# Mutations in a minibinder against methylated-DNA–protein-cysteine methyltransferase

The target was a bacterial methylated-DNA–protein-cysteine methyltransferase.

Target sequence: MPTETTILISKQFQTPLCPMIAATTDRGICLLEMGSPERQDREHAELESAFDCLMTPGNHPLLDQLEAELMAYFTGDLQSFTVPLDTPATEWQRQVWNALSTIPYGQTVSYGQLAQQLDNPGGSRAVGLANGKNRVSIVIPCHRVIAADGTLHGYGGGLDRKRWLLDHEQLHSGAGLFTQ

Starting minibinder: MTKEEKIKELLEEYKEGLEEIANDPSKSNKELGELYNKIQVKAVEIDPDDVESQREIMLREAEVKKKRAQ

Modelled complex:
């Protein structure tokens, strides 16, 4: 009986925001991460376990596509990513990450609004935990979820980077040059 | 050189590049984006905590891009 061989290829990108590491299978991008070395190590181990495959540095057409789309995102020329995703997730994580993808470029929602959208109106903390577990930063726009009072609250890459991403999107969305 | 001196020199390089693009109608948003990305990557390498400079670089790129869209 034939079996498909899963591959898991990683590459580091230098970006206008920060250095990032990405990974892909043949089916899609499974990682885009800017966090601490400890967070990166944890993500690597989880992906290797989920795919039953060692992660190796290398090149892949999907990583080329991701890099091109990221550079266009950073120049403001791309507002929606088209690169396919292949991210391991629990059912709850999948629901949250799918809902994140509906938040328009240059806009934000609160944790409570997102919880209500998911028929879990008391679930802001559970939303926040799933939001923080996002494996594919920027492409799954977890940076677009903020507290109801407008404060940013956690982000895997730090609050300065979350603010950077929000300012960037507002500046290029036609909603205004920037907010103070 | 100190981080502050490196950033100042980088911002002068950026200013000169922006003026070249703004004053040359044969240049496009592609050249602007390439300059912007190069400058931001360098700024982050010099001092990832200098949020004020990173924001200034972002705002200047957007200003030039808006002007050229007229």
């Amino acid at each position: 009986m034939p079996t498909e061989t899963t591959i898991l290829i990683s590459k580091q990108f230098q970006t206008p925001l920060c250095p990032m590491i990405a990974a892909t299978t043949d089916r899609g991008i499974c990682l885009l991460e800017m966090g601490s070395p400890e967070r990166q190590d944890r993500e690597h181990a989880e992906l290797e376990s989920a795919f039953d495959c060692l992660m190796t540095p290398g090149n892949h057409p999907l990583l080329d596509q991701l890099e091109a789309e990221l550079m266009a995102y950073f120049t403001g020329d791309l507002q929606s990513f088209t690169v396919p995703l292949d991210t391991p997730a629990t059912e709850w994580q999948r629901q949250v990450w799918n809902a994140l993808s509906t938040i328009p470029y240059g806009q934000t929602v609160s944790y409570g609004q997102l919880a209500q959208q998911l028929d879990n109106p008391g679930g802001s903390r559970a939303v926040g935990l799933a939001n923080g577990k996002n494996r594919v930063s920027i492409v799954i726009p977890c940076h677009r979820v903020i507290a109801a009072d407008g404060t940013l609250h956690g982000y895997g890459g730090g609050l300065d980077r979350k603010r950077w991403l929000l300012d960037h999107e507002q500046l290029h969305s036609g909603a205004g040059l920037f907010t103070q | 050189m100190t981080k502050e001196e490196k950033i100042k020199e980088l911002l002068e390089e950026y200013k000169e590049g922006l003026e070249e693009i703004a004053n040359d109608p044969s240049k496009s948003n592609k050249e602007l984006g390439e300059l912007y990305n190069k400058i931001q990557v360098k700024a982050v390498e010099i001092d990832p905590d200098d949020v004020e400079s990173q924001r200034e670089i972002m705002l200047r790129e957007a200003e030039v891009k808006k002007k050229r869209a007229q």

All structures and binding outcomes below were computed, not measured.

## The contact faces of binder helices 2 and 3

The first candidate combined V41S with M58F and was predicted to bind more weakly than the starting design, which remained the baseline. In helix 2 of the binder, Val41 had rested against the target's Gln14, Thr15 and Pro16. In helix 3, Met58 had lain along the target's Trp164, Asp167, His168 and Leu171. The candidate could not be placed reliably on the target. Serine offers less nonpolar surface than valine, and phenylalanine is less adaptable than methionine, so either mutation may have spoiled the fit.

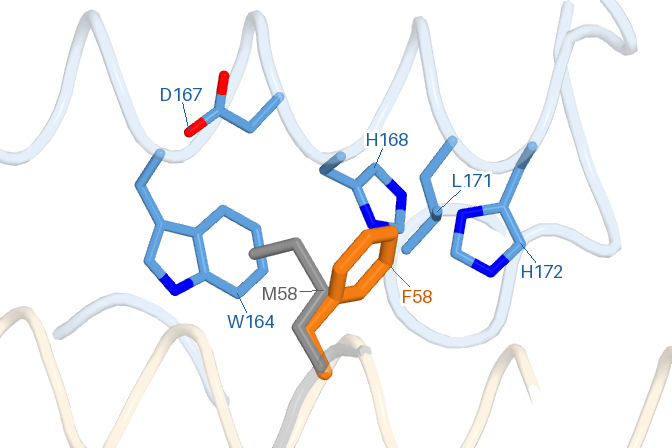
M58F, overlaid on the earlier pose near target Trp164, Asp167, His168 and Leu171, with the old side chain in gray, the new one in orange and target residues in blue. In every panel, a dashed line is a polar contact in that particular model; the text follows the consensus of the predictions, so the two can differ.

R55E, in helix 3, was predicted to diminish binding. The binder's Arg55 had formed a salt bridge with target Asp167, leaned on Phe178 and hydrogen-bonded to the backbone of Thr179. No dependable pose emerged with glutamate, which presumably replaced an attraction to Asp167 with a repulsion.

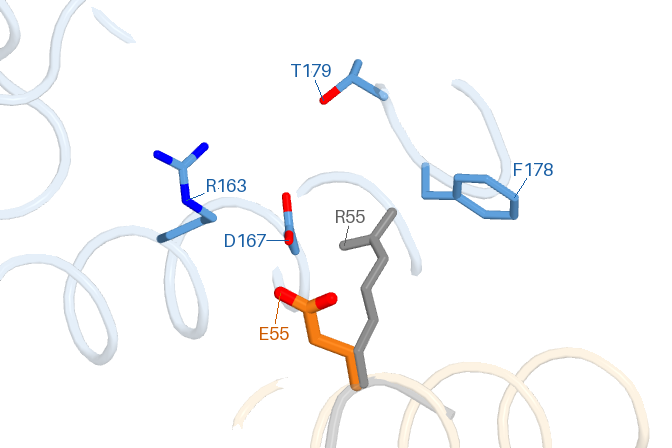
R55E, overlaid on the earlier pose near target Asp167, Phe178 and Thr179.

With L59Y and A62I together, predicted binding was essentially unchanged, and the baseline was retained. In helix 3, Tyr59 kept the leucine's contact with target Leu171 but lost Phe178, while Ile62 extended the alanine's reach from Leu171 to His172. Elsewhere, binder Val44 gained target Pro19, and binder Met58 lost target Asp167. This region seemed to accommodate larger side chains without net benefit.

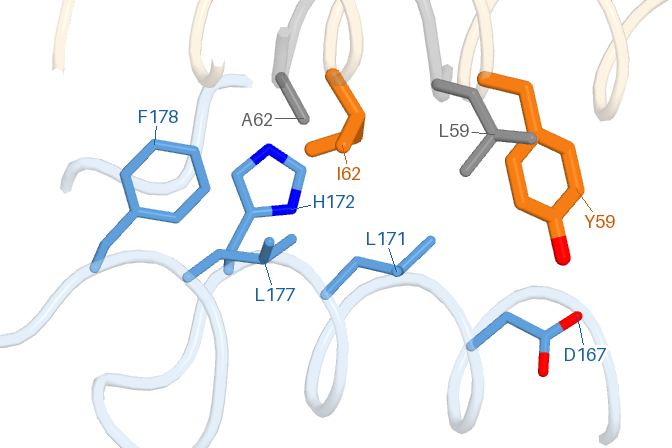
L59Y and A62I near target Leu171, His172 and Phe178.

The helix 2 mutation Q40V was predicted to be harmful. The binder's Gln40 had sat against target Pro16, whereas the valine candidate had no well-defined bound position. Although valine is hydrophobic, it branches close to the backbone, which may have crowded the proline or made the helix less stable.

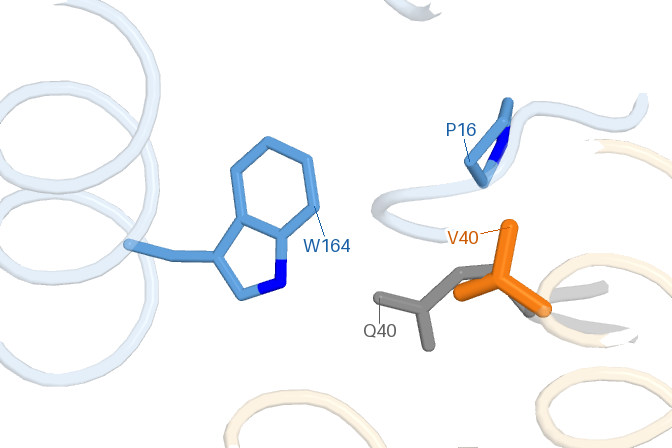
Q40V near target Pro16 and Trp164.

R55G likewise reduced predicted binding. Glycine removed the side chain that had engaged target Asp167, Phe178 and Thr179, and the placement of the binder again became uncertain. Glycine also tends to destabilize helices, but the simplest explanation covering both R55G and R55E was the loss of the arginine's interactions, particularly its salt bridge.

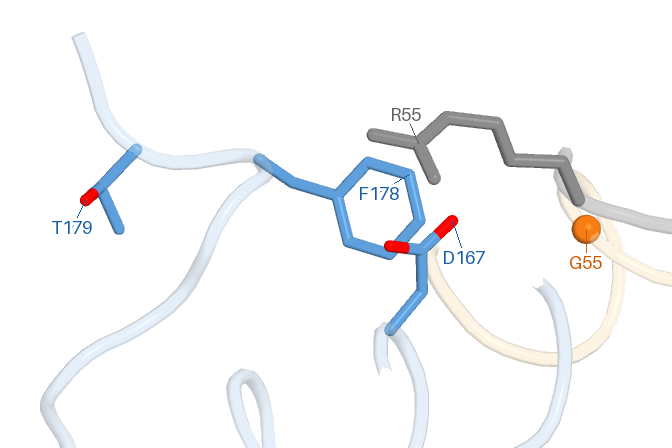
R55G near target Asp167, Phe178 and Thr179.

## Around the target's Pro16 loop and Asp160

The candidate carrying N37Y was predicted to bind far more tightly and became the baseline. In helix 2, Asn37 had reached only target Pro16. Tyrosine preserved that contact and extended to Met71, Phe74 and Thr75 on a target helix. Its broad aromatic ring probably covered a largely nonpolar patch that the short, polar asparagine had left open. The gain came even though binder Val41 lost target Gln14 and binder Leu59 lost target Phe178.

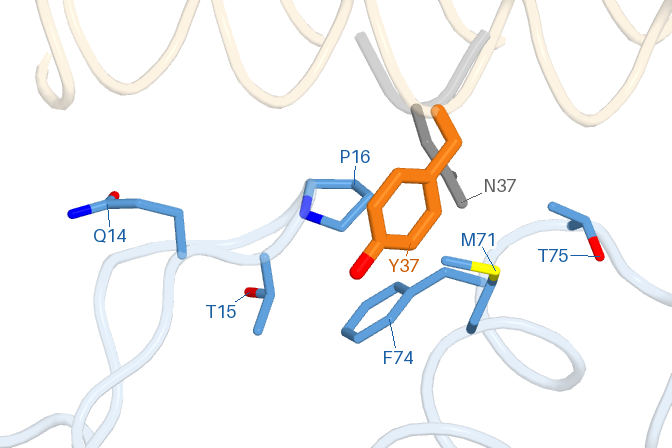
N37Y near target Pro16, Met71, Phe74 and Thr75.

Pairing Q40V with V41Y was predicted to diminish binding sharply. In the baseline, binder Gln40 met target Pro16, and binder Val41 met Thr15 and Pro16. The candidate yielded no trustworthy complex. Q40V had already been unfavorable alone, so the effect of Tyr41 could not be separated, although a large ring may have been difficult to fit so close to the loop.

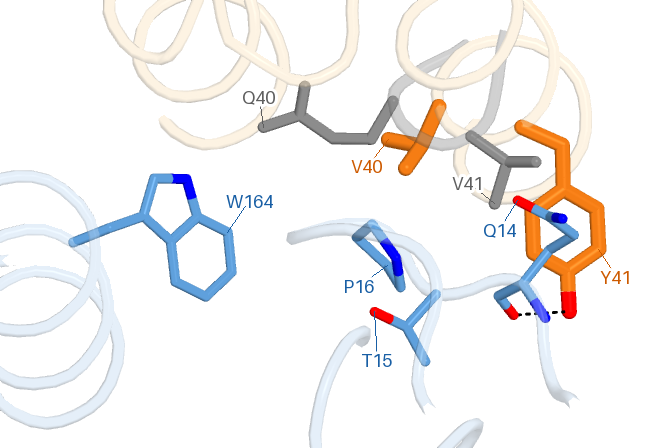
Q40V and V41Y near target Gln14, Thr15 and Pro16.

The helix 3 pair V51I and K66R improved predicted binding, and both mutations were carried forward. Binder Ile51 lay against target Asp160, just as valine had. Binder Lys66 had only grazed target Phe178, and Arg66 made no persistent contact with the target. These contacts did not explain the improvement, and neither mutation could be credited individually.

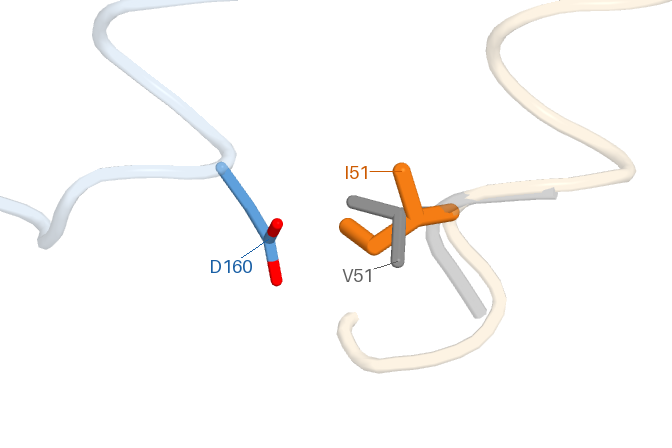
V51I beside target Asp160.

V44N, in helix 2, was predicted to weaken binding. In the baseline, the binder's Val44 was nestled against target Pro16 and Cys18. Asparagine instead formed hydrogen bonds to the backbone of Thr15 and Pro16. A polar group must shed water to enter an interface, and the new bonds apparently did not repay that cost along with the lost nonpolar packing.

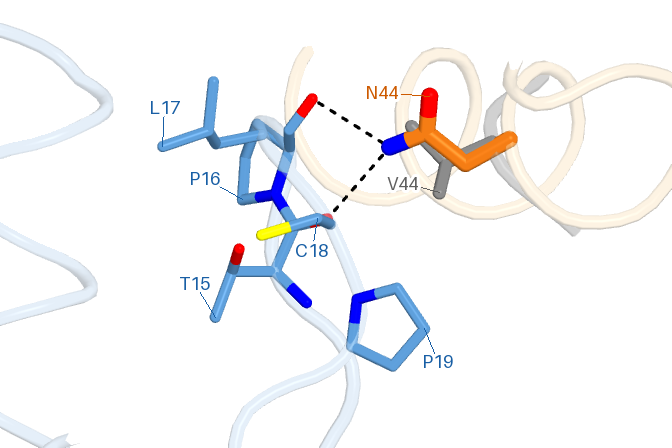
V44N near target Thr15, Pro16, Leu17 and Cys18.

Q40A was predicted to boost binding, and this candidate became the baseline. Alanine kept the glutamine's contact with target Pro16. Elsewhere, binder Leu59 came to rest on target Leu177, while binder Glu61 lost its hydrogen bond to target His172. The contrast with Q40V suggested that hydrophobicity alone was not the requirement. Alanine is small, unbranched and favorable in helices, and may have let helix 2 sit more comfortably against the loop.

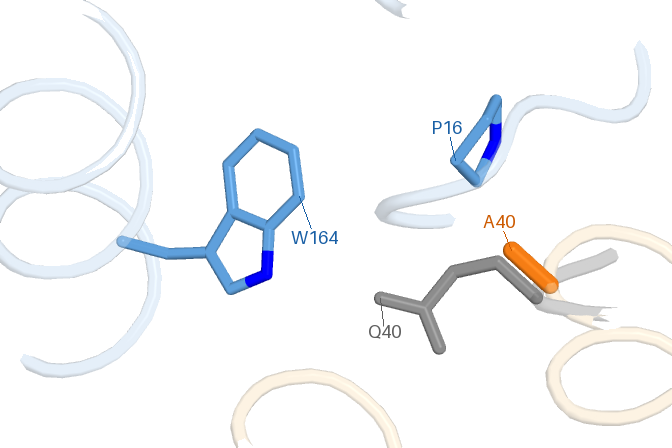
Q40A near target Pro16 and Trp164.

Predicted binding fell with Y36W. The binder's Tyr36, in helix 2, had contacted target Pro16, and tryptophan added Phe74 and Trp164. However, the backbone hydrogen bond from binder Pro48 to target Arg161 disappeared. The larger ring may have shifted the binder enough to offset its own packing, so broader contact did not by itself make a better design.

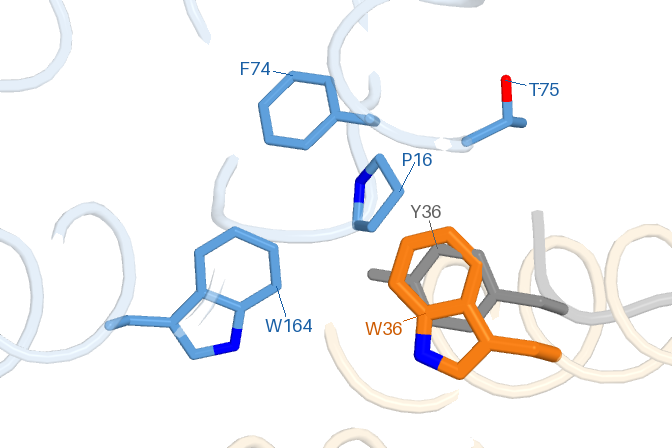
Y36W near target Pro16, Phe74 and Trp164.

## Target residues 14–19 and the Trp164 helix

The candidate with V44I and E61T was predicted to bind much more weakly. Binder Ile44 touched the same stretch as the baseline's valine, target Pro16 through Pro19. In helix 3, Glu61 had only brushed target Thr75 and His172, and Thr61 had no stable contact.

The changes elsewhere were more extensive. Binder Leu59 gained target Leu171, and binder Lys65 gained a hydrogen bond to the backbone of target Gly76 and a salt bridge with Asp77. Meanwhile, binder Tyr37, Val41 and Pro48 lost target Thr75, Pro16 and Pro19, respectively. This suggested a shift that loosened the grip around the Pro16 loop, although either mutation could have caused it.

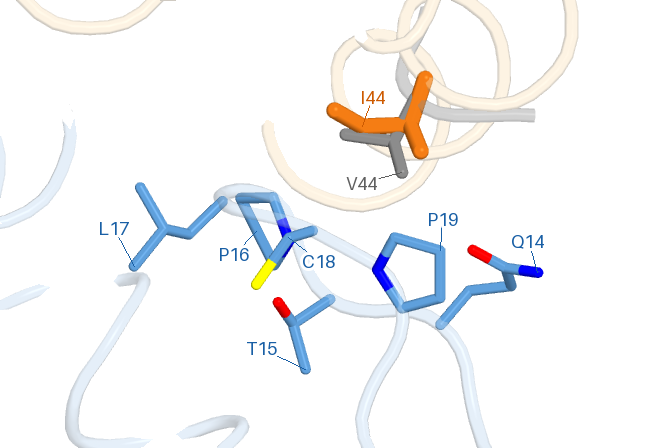
V44I near target Pro16, Leu17, Cys18 and Pro19.

Q54E together with A62I was predicted to be very harmful, and no clear binding pose was obtained. In helix 3, Gln54 had lightly touched target Pro16, Leu17 and Trp164, while Ala62 had abutted Leu171. Because Ile62 had been tolerated in an earlier combination, suspicion fell on placing a charged glutamate beside nonpolar target residues. The baselines differed, however, and Q54E was not tested alone.

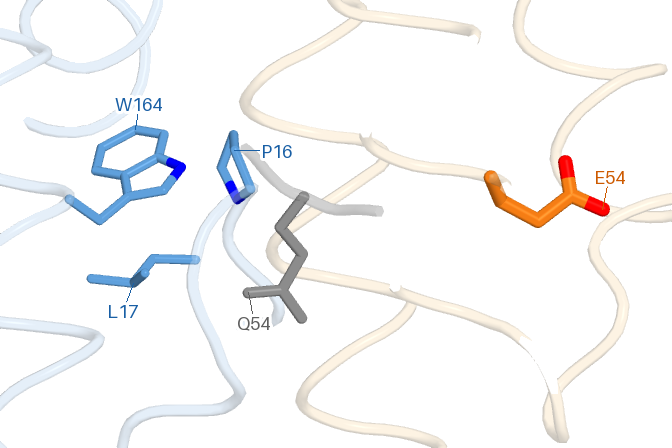
Q54E, overlaid on the earlier pose near target Pro16, Leu17 and Trp164.

M58E with A62S also greatly reduced predicted binding and left the binder without a convincing pose. Binder Met58 had spanned target Trp164, Asp167, His168 and Leu171, with binder Ala62 also against Leu171. Both mutations made this face more polar, and glutamate would have brought a negative charge near Asp167. Either effect could have contributed.

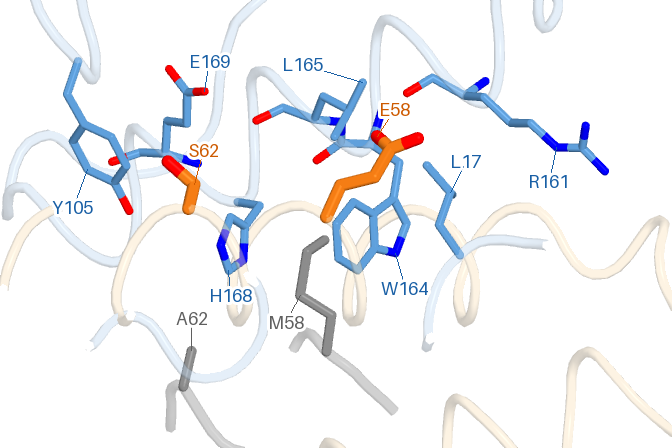
M58E and A62S, overlaid on the earlier pose, with target residues including Leu17, Arg161, Trp164 and His168.

Combining E45D and P48I was predicted to diminish binding severely. Binder Glu45, in helix 2, had lain against target Gln14. Pro48, in the binder's following loop, had contacted target Pro19 and hydrogen-bonded through its backbone to Arg161. The candidate's position on the target could not be established. The shorter aspartate may have fallen short of Gln14, or removing proline may have relaxed the loop that presented the hydrogen bond.

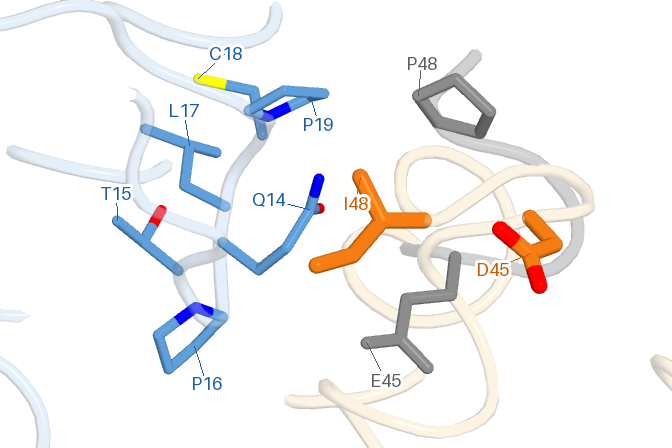
E45D and P48I, overlaid on the earlier pose near target Gln14 through Pro19.

The reversion I51V was predicted to be harmless, leaving binding about the same, and the baseline kept Ile51. Either binder side chain contacted target Asp160 and Trp164, although with valine, binder Leu59 lost target Leu177. The extra carbon of isoleucine therefore seemed to matter little in this background. K66R might have accounted for the earlier joint gain, but it was never tested alone.

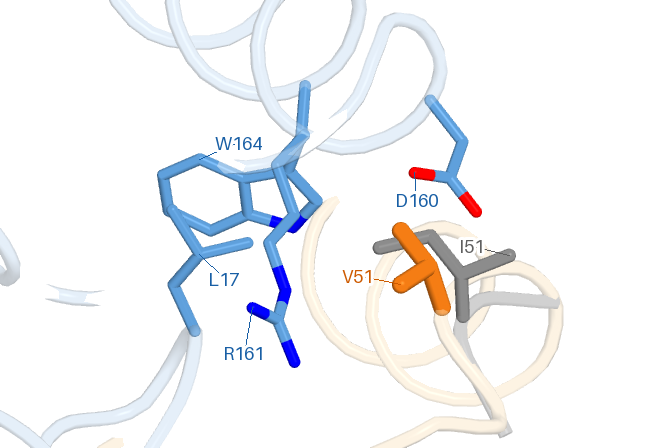
I51V near target Asp160 and Trp164.

## The interface as a whole

The best design carried N37Y, Q40A, V51I and K66R. It was predicted to bind far more tightly than the starting design, and its interface was modelled with confidence.

Final sequence: MTKEEKIKELLEEYKEGLEEIANDPSKSNKELGELYYKIAVKAVEIDPDDIESQREIMLREAEVKRKRAQ

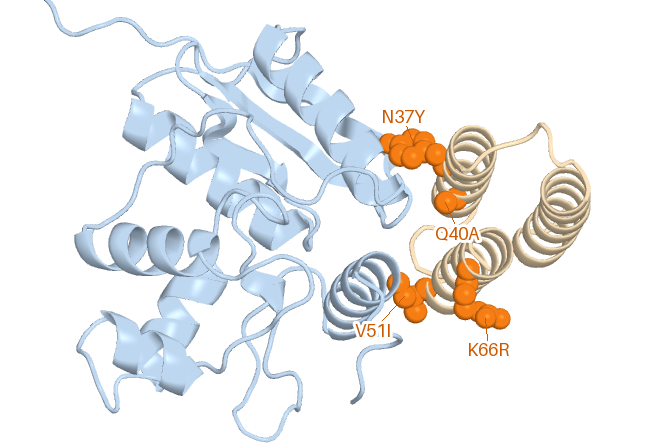
The final complex, with the target in pale blue, the binder in pale orange and the side chains that differ from the start as orange spheres.

The predictions favored a binder that surrounded target Pro16 with closely fitted side chains from helix 2. The clearest gain came from tyrosine at binder position 37, which bridged that proline and the target's Met71, Phe74 and Thr75. Position 40 favored alanine over glutamine or valine, position 36 tyrosine over tryptophan, and position 44 nonpolar valine over asparagine. Binder Val41, Glu45 and Pro48 also appeared worth keeping, though they were changed only in combinations.

Along helix 3, the predictions favored arginine at binder position 55, opposite target Asp167, and were consistent with keeping flexible, nonpolar Met58 across target Trp164, His168 and Leu171. Position 51 accepted valine or isoleucine, and positions 59 and 62 tolerated a larger pair of side chains without benefit. They argued against removing the arginine, branching at position 40 and, less certainly, acidic residues at positions 54 and 58. Added bulk or new hydrogen bonds brought no predicted advantage where they came at the expense of an existing fit.